Q: The target is a DNA-binding protein from Balneolales, with this sequence: MKRSIYVETTIFSYLTGKPSANLINAARQQTTNLWWEKRRKDFRLFVALPVIDEASNGDPDAAAKRLAVIRKIPVIGLTPQASVLASFLIKETPFPVNAEVDALHIAIACVNQFDFILTWNFKHIANAEIRSKLEILVESQGYRLPVICTPEEFVY

The starting design is a 66-residue minibinder: MKKKEEKEKREELEEILYEIKIRIIKQFAEIEKNASDEDKEILDEIFEDFFKIMIRMKNRLQKEDQ

This is the structural model for those sequences.
């Protein structure tokens, strides 16, 4: 059975954004497109309502392009268990500010037992400084933290 | 009081637009399952144009709530 990936919002931003003059952003765009074209079929992909909500923000033209890609991916529902875990993570994890939606992404992926979280969100989700604490907290609630990774880890 | 009624009606409109957004996303996914590659391209164009308009309305409603 193919392994599963929760695809977090930033992936779609890089897939559909206009070419960037910023070298870091351009490299992420290129890598994300390579993963989408060459590797995505090796996995079962999922999104949830928070991804759709975040992708709907900002410039209408850009948002519509993100949603056009997202609609091709199965949408999983929000469960009470995910809401409870997200609230616990917000309370107990030393996130930088404004982590509520990102904690919800993590919680949804844990509760649904995905193998991976695919993201470029280094501030909250792929944050090396809090990863060990996050793993301990998730396990204390009876879940396992999915492997958090970027497209680079699948294409190179 | 009128300000409170206007806020409640705006919130109701936002909820309705949100429900429409989710329903249309799901229905486009179902239609695409059986679509030809040519039809998928047309569906992509329809989806993008429709949602650009919907998101413009959402942004306007949220801006007035501030």
């Amino acid at each position: 059975m193919k392994r599963s990936i929760y695809v977090e919002t930033t992936i779609f931003s890089y897939l559909t954004g206009k070419p960037s003059a910023n070298l870091i952003n351009a490299a992420r765009q290129q890598t994300t497109n390579l993963w989408w074209e060459k590797r995505r079929k090796d996995f079962r992909l999922f999104v949830a309502l928070p991804v759709i909500d975040e992708a709907s923000n900002g410039d209408p033209d850009a948002a519509a392009k993100r949603l056009a890609v997202i609609r091709k991916i199965p949408v999983i529902g929000l469960t009470p268990q995910a809401s409870v875990l997200a609230s616990f993570l917000i309370k107990e994890t030393p996130f930088p500010v404004n982590a509520e939606v990102d904690a919800l992404h993590i919680a949804i992926a844990c509760v649904n037992q995905f193998d991976f979280i695919l993201t470029w969100n280094f501030k909250h989700i792929a944050n090396a400084e809090i990863r060990s604490k996050l793993e301990i907290l998730v396990e204390s609630q009876g879940y396992r933290l999915p492997v958090i990774c970027t497209p680079e880890e699948f294409v190179y | 009081m009128k300000k409170k009624e206007e806020k409640e009606k705006r919130e109701e409109l936002e909820e309705i637009l949100y429900e429409i957004k989710i329903r249309i996303i799901k229905q486009f996914a179902e239609i695409e399952k059986n679509a030809s590659d040519e039809d998928k391209e047309i569906l992509d164009e329809i989806f993008e144009d429709f949602f650009k308009i919907m998101i413009r309305m959402k942004n306007r409603l949220q801006k007035e709530d501030q």

How does it sit on the target?

A: The predictions give it no reliable placement. All structures and binding outcomes here are computed, not measured. Each variant mutates the best binder so far, called the template.

Q: What's the binding outcome of K21I?

A: A predicted improvement, so it becomes the template. The binder now has a defined pose, with I21, in its first helix, just grazing target L67. So slight a contact explains little, though losing a charge beside a hydrophobic patch may help.

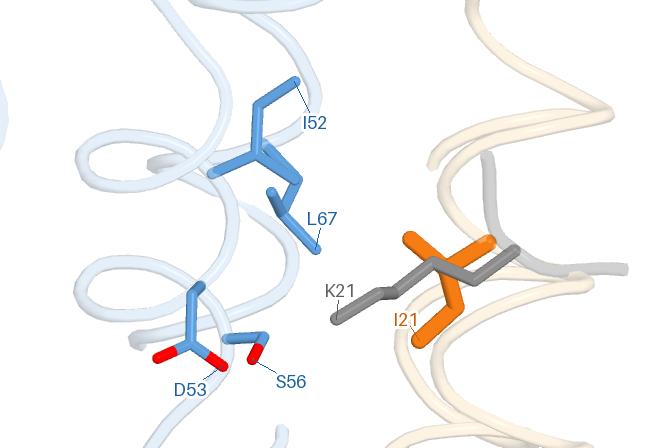
K21I, with the old side chain in gray, the new one in orange, and target I52, D53, S56 and L67 in blue. Dashes in these pictures mark polar contacts in a single prediction; the text counts only contacts that most of the models share.

Q: What's the verdict on D44N?

A: Unfavourable, with weaker predicted binding, so D44 stays. This second-helix aspartate forms salt bridges with target R71 and K72. Asparagine has a similar shape but leaves the pose uncertain, suggesting that the charge matters.

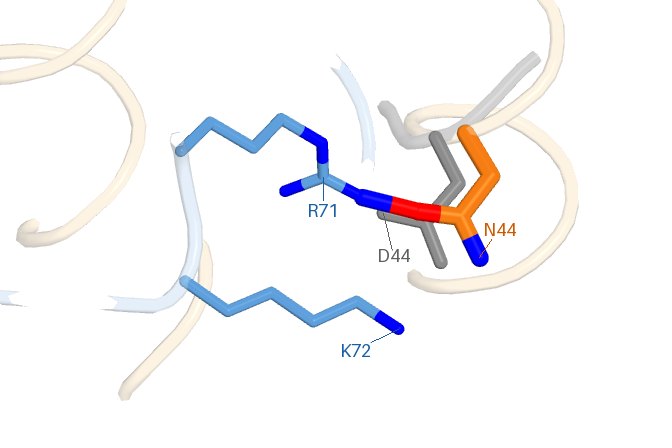
D44N beside target R71 and K72.

Q: Does binding rise after F47K?

A: No, it is predicted to fall sharply, and F47 is retained. The ring rests against target R71, whereas the lysine variant finds no clear placement. Lysine probably sacrifices that packing and repels the arginine.

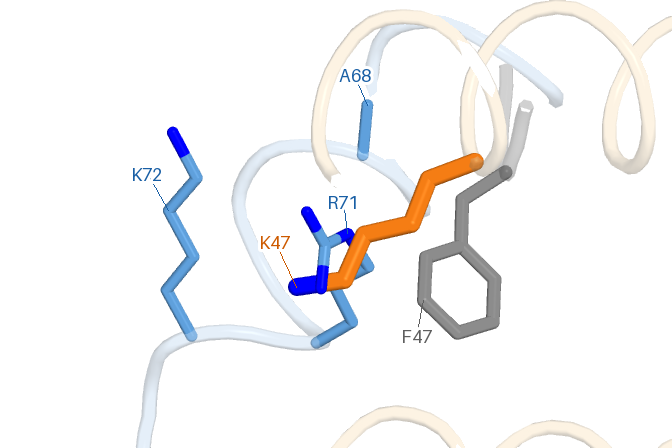
F47K laid onto the template's pose, with target A68, R71 and K72.

Q: What happens when the binder carries E48A?

A: Predicted binding deteriorates, so E48 stays. The glutamate only brushes target A64 and K65, yet alanine leaves the docking uncertain. Those light contacts don't explain the loss.

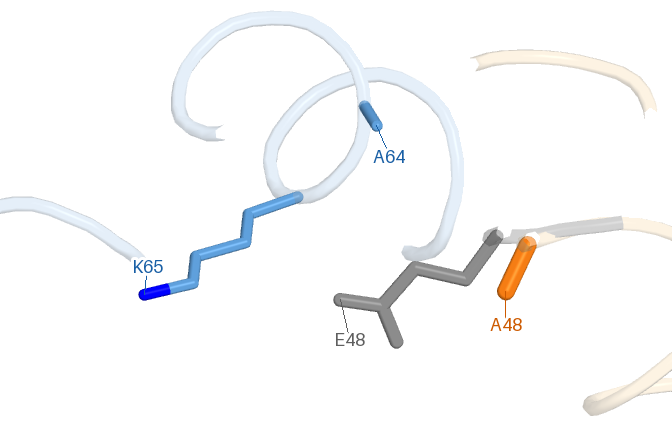
E48A near target A64 and K65.

Q: How does D49E compare with the template?

A: It probably matches it, and isn't carried forward. Neither side chain keeps a lasting contact with the target, so lengthening this acid likely changes little.

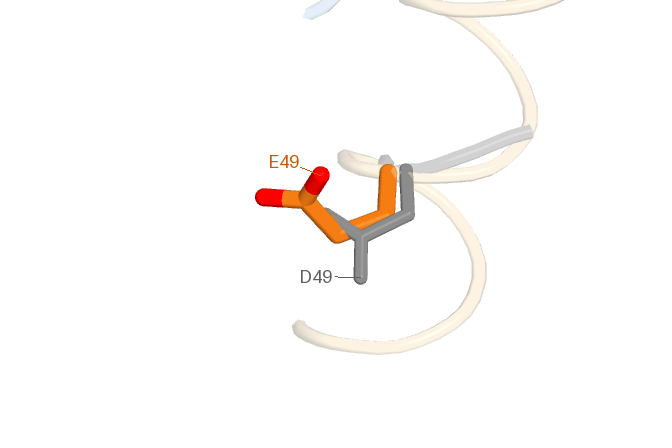
D49E, with no target residue close enough to draw.

Q: Does the variant with I55V, R56I and N59Y lose or gain affinity?

A: It loses a great deal of predicted affinity and is dropped. In the template's second helix, I55 nestles among target S56, P60, A63 and L67, while binder R56 leans on target P60 and binder N59 hydrogen-bonds to the backbone of target G58. The variant has no dependable pose, and no single mutation can be blamed from this alone.

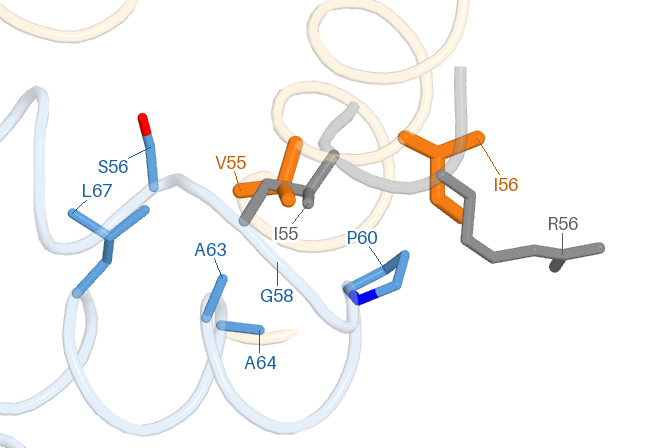
I55V and R56I with target S56, G58, P60, A63 and L67.

Q: What's the outcome of F51Y?

A: A large predicted reduction, so F51 stays. Its ring lies across A64, L67, A68 and R71 on a target helix. Tyrosine unsettles the pose, perhaps because that largely nonpolar surface offers its hydroxyl neither room nor a partner.

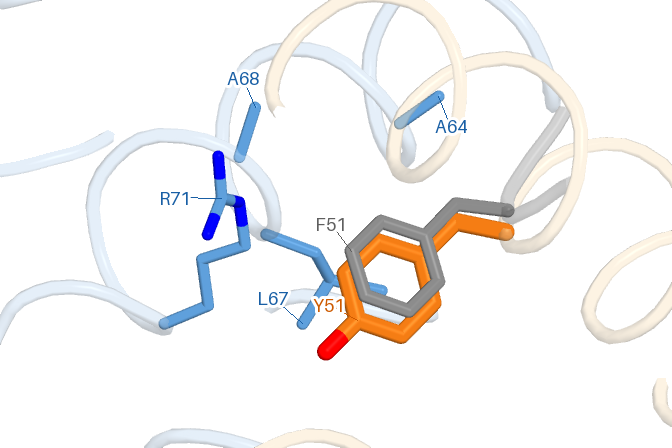
F51Y against target A64, L67, A68 and R71.

Q: And the verdict on Y18L?

A: Favourable: modelled binding improves, and the template takes L18. In the first helix, tyrosine hydrogen-bonds to the backbone of target L49 and touches target D53. Leucine keeps only the D53 contact, so the bond seems dispensable, and a smaller hydrophobic group may fit more easily.

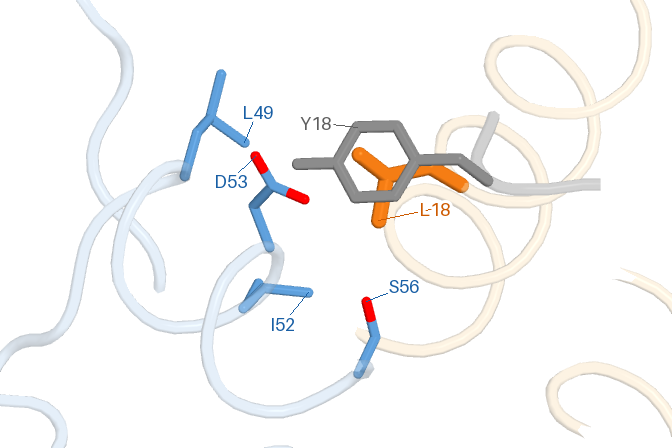
Y18L with target L49, I52, D53 and S56.

Q: Does binding rise with I22V and Q62K together?

A: Yes, it is predicted to rise, and both are kept. Binder position 22 gives up target L49 but still meets I52. At binder position 62, a glancing contact with target N57 becomes a hydrogen bond. Binder L18 also gains packing with target I52, and binder K58 a salt bridge with target D53. The credit can't be split between the mutations.

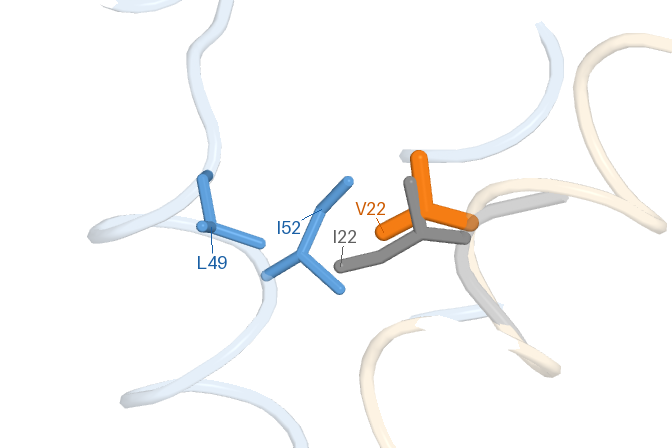
I22V beside target L49 and I52.

Q: What happens with L18E and E32K?

A: Computed binding deteriorates badly, and neither is kept. Binder L18 sits against target L49, I52 and D53, and binder E32 pairs with target R71. Each mutation would bring like charges together, which may be why no convincing pose remains.

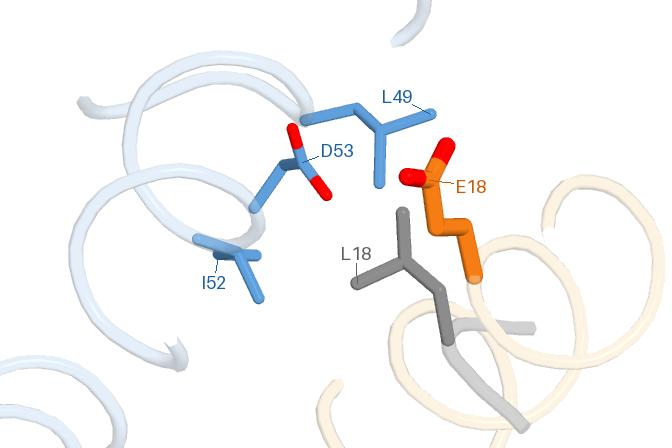
L18E with target L49, I52 and D53.

Q: How does I55V alone compare with the template?

A: It probably outperforms it, and is adopted. Valine retains target S56, P60 and A63 while letting go of L67, so the shorter branch may simply seat better. The earlier triple's loss now seems more likely to involve R56I or N59Y, although the template has since changed.

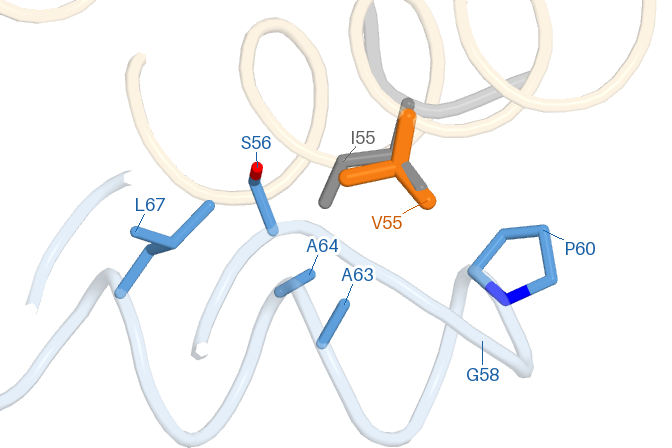
I55V among target S56, P60, A63 and L67.

Q: Does A29N lose or gain affinity?

A: Neither, by prediction, so A29 stays. Alanine has no persistent target contact, while asparagine hydrogen-bonds to both the backbone and side chain of target R71. The cost of shedding water may cancel the benefit of those bonds.

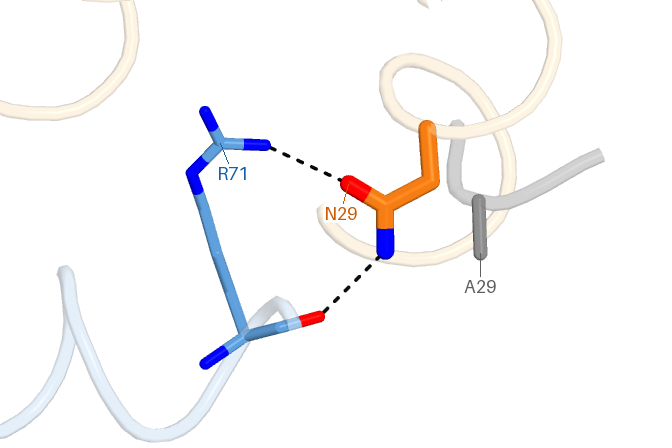
A29N beside target R71.

Q: What's the outcome of L43D, F51H and R56Q?

A: A steep predicted reduction, and the template stands. Binder L43 skims target R71, binder F51 covers the patch around target L67, and binder R56 meets target P60. The variant can't be placed reliably. A more polar ring at 51 is a plausible cause, given F51Y, but it isn't isolated here.

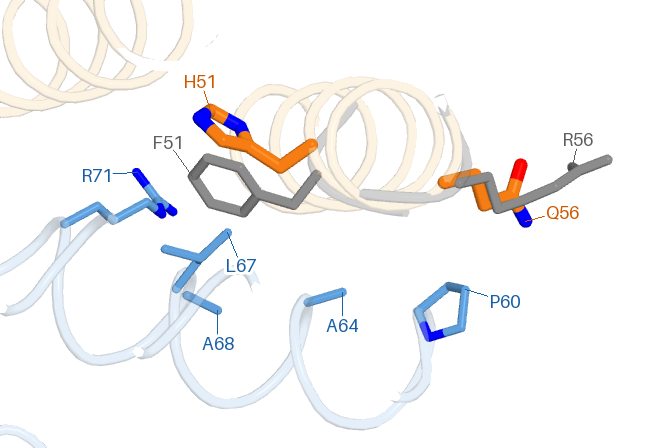
F51H and R56Q with target P60, A64, L67, A68 and R71.

Q: What's the verdict on I25F with F51M?

A: Favourable: predicted binding improves, and both enter the template. Binder I25 reaches only target R71, while phenylalanine adds target I52, L67 and I70. Methionine at 51 keeps target A64 and L67 but releases A68 and R71. Binder F47 picks up target L67 and A68, and binder F28 gains target R71, while binder V22 and K26 lose target I52 and V75, respectively. A flexible nonpolar chain at 51 may make room for the new ring, but neither mutation is seen alone.

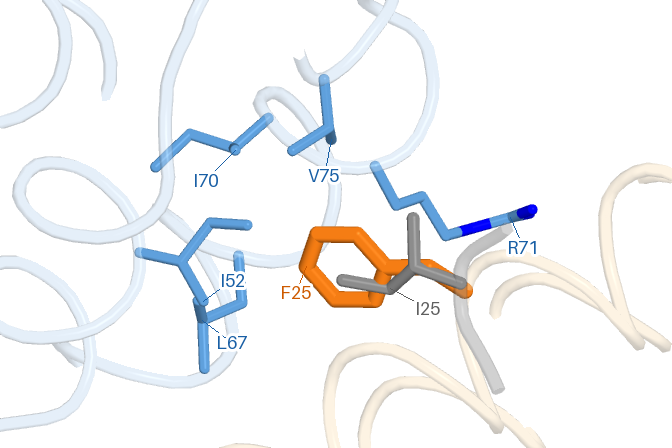
I25F with target I52, L67, I70, R71 and V75.

Q: Does binding rise after E48Y?

A: No, it stays flat in the predictions, and E48 remains. Here glutamate rests on target A68. Tyrosine instead hydrogen-bonds to target D61 and lies against A64 and K65, while binder K52 loses target A64. It looks like an even trade.

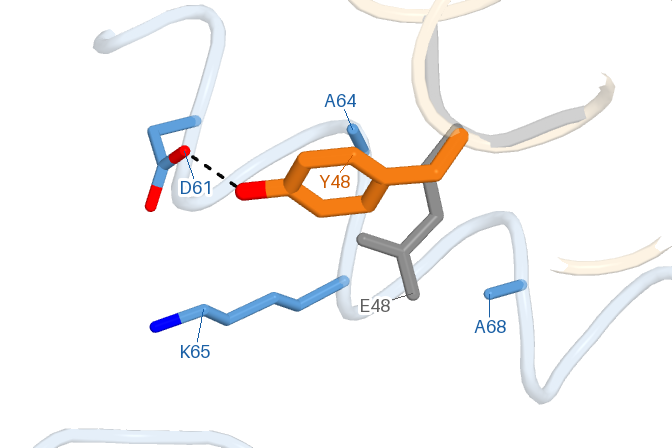
E48Y with target D61, A64, K65 and A68.

Q: What happens when the binder carries A29N, L61I and E64I?

A: Binding is expected to improve, and all three are kept. Where alanine barely reaches target R71, N29 packs against it and hydrogen-bonds to its backbone and side chain. Binder K58 also gains packing with target S56. Binder positions 61 and 64 have no stable target contact before or after. Since A29N alone is neutral on an earlier template, the contacts don't fully explain the gain.

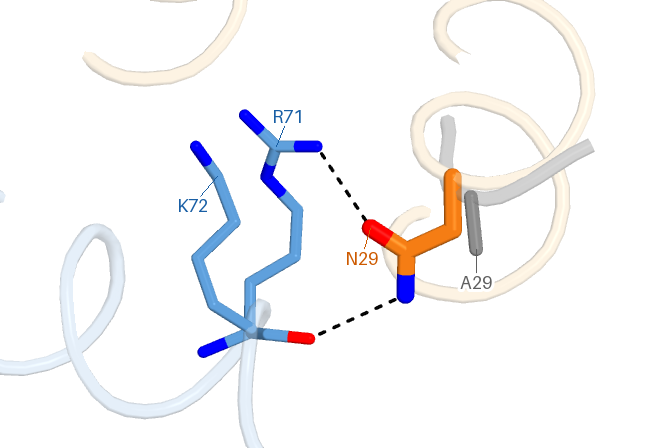
A29N near target R71 and K72.

Q: How does F47W with K52I compare with the template?

A: It probably underperforms, and is set aside. Tryptophan meets the same target residues as phenylalanine: L67, A68 and R71. Binder K52 lies along target P60, D61 and A64 and forms a salt bridge with D61, but isoleucine keeps only P60, and binder E48 ends up near that like-charged aspartate. Binder F28 and N29 also lose packing with target R71, and binder D44 its bridge to target K72. Poorer charge pairing and a bulkier ring could both contribute.

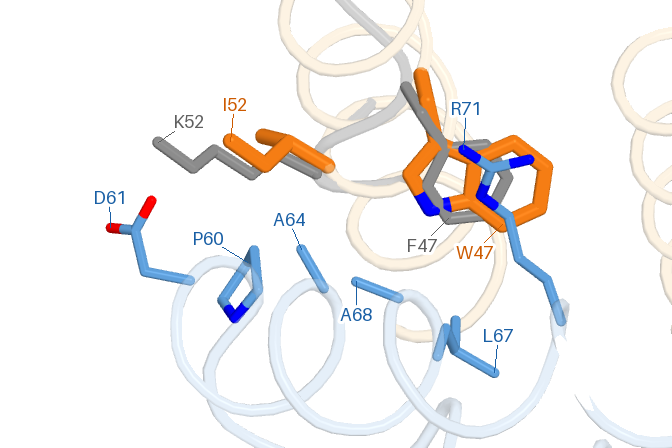
F47W and K52I with target P60, D61, A64, L67, A68 and R71.

Q: Does R56I with N59Q lose or gain affinity?

A: Neither gain nor loss is predicted, so the template is unchanged. Isoleucine rests on target P60 as arginine does, and glutamine preserves asparagine's hydrogen bond to the backbone of target G58. By inference, N59Y becomes the main suspect in the earlier triple containing it.

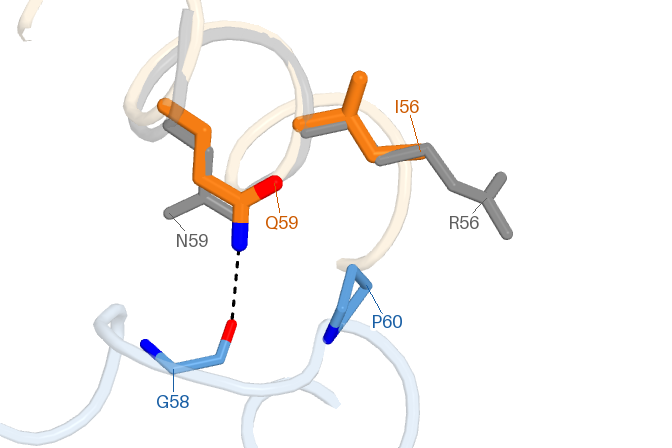
N59Q and R56I beside target G58 and P60.

Q: Which design is best overall?

A: The one carrying Y18L, K21I, I22V, I25F, A29N, F51M, I55V, L61I, Q62K and E64I. It is predicted to bind far better than the start, with a confidently modelled interface.

Its sequence is: MKKKEEKEKREELEEILLEIIVRIFKQFNEIEKNASDEDKEILDEIFEDFMKIMVRMKNRIKKIDQ

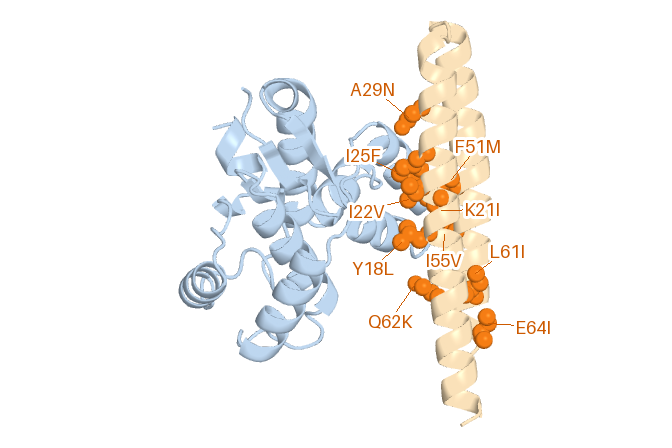
The whole final complex, with the target pale blue, the binder pale orange, and side chains that differ from the start as orange spheres.

Q: What does this target want from a binder?

A: The predictions favour a nonpolar centre, with binder L18, F25, F47, M51 and V55 covering the helical surface around target I52, A63, A64, L67 and I70, and isoleucine rather than lysine at binder position 21. Fit seems to matter more than bulk, since smaller side chains do better at 18 and 55.

Around that centre, they favour complementary charges: binder E32 and D44 facing target R71 and K72, binder K52 facing target D61, and binder K58 facing target D53. An amide at binder position 59 and lysine at 62 hydrogen-bond to the target loop at G58 and N57, while binder F28 and N29 help surround target R71.

They disfavour neutralising binder D44, putting lysine at 47, trimming 48 to alanine, or placing a polar ring at 51. Variants that combine mutations also argue, less directly, against an acid at 18, a base at 32, isoleucine at 52 with tryptophan at 47, and tyrosine at 59.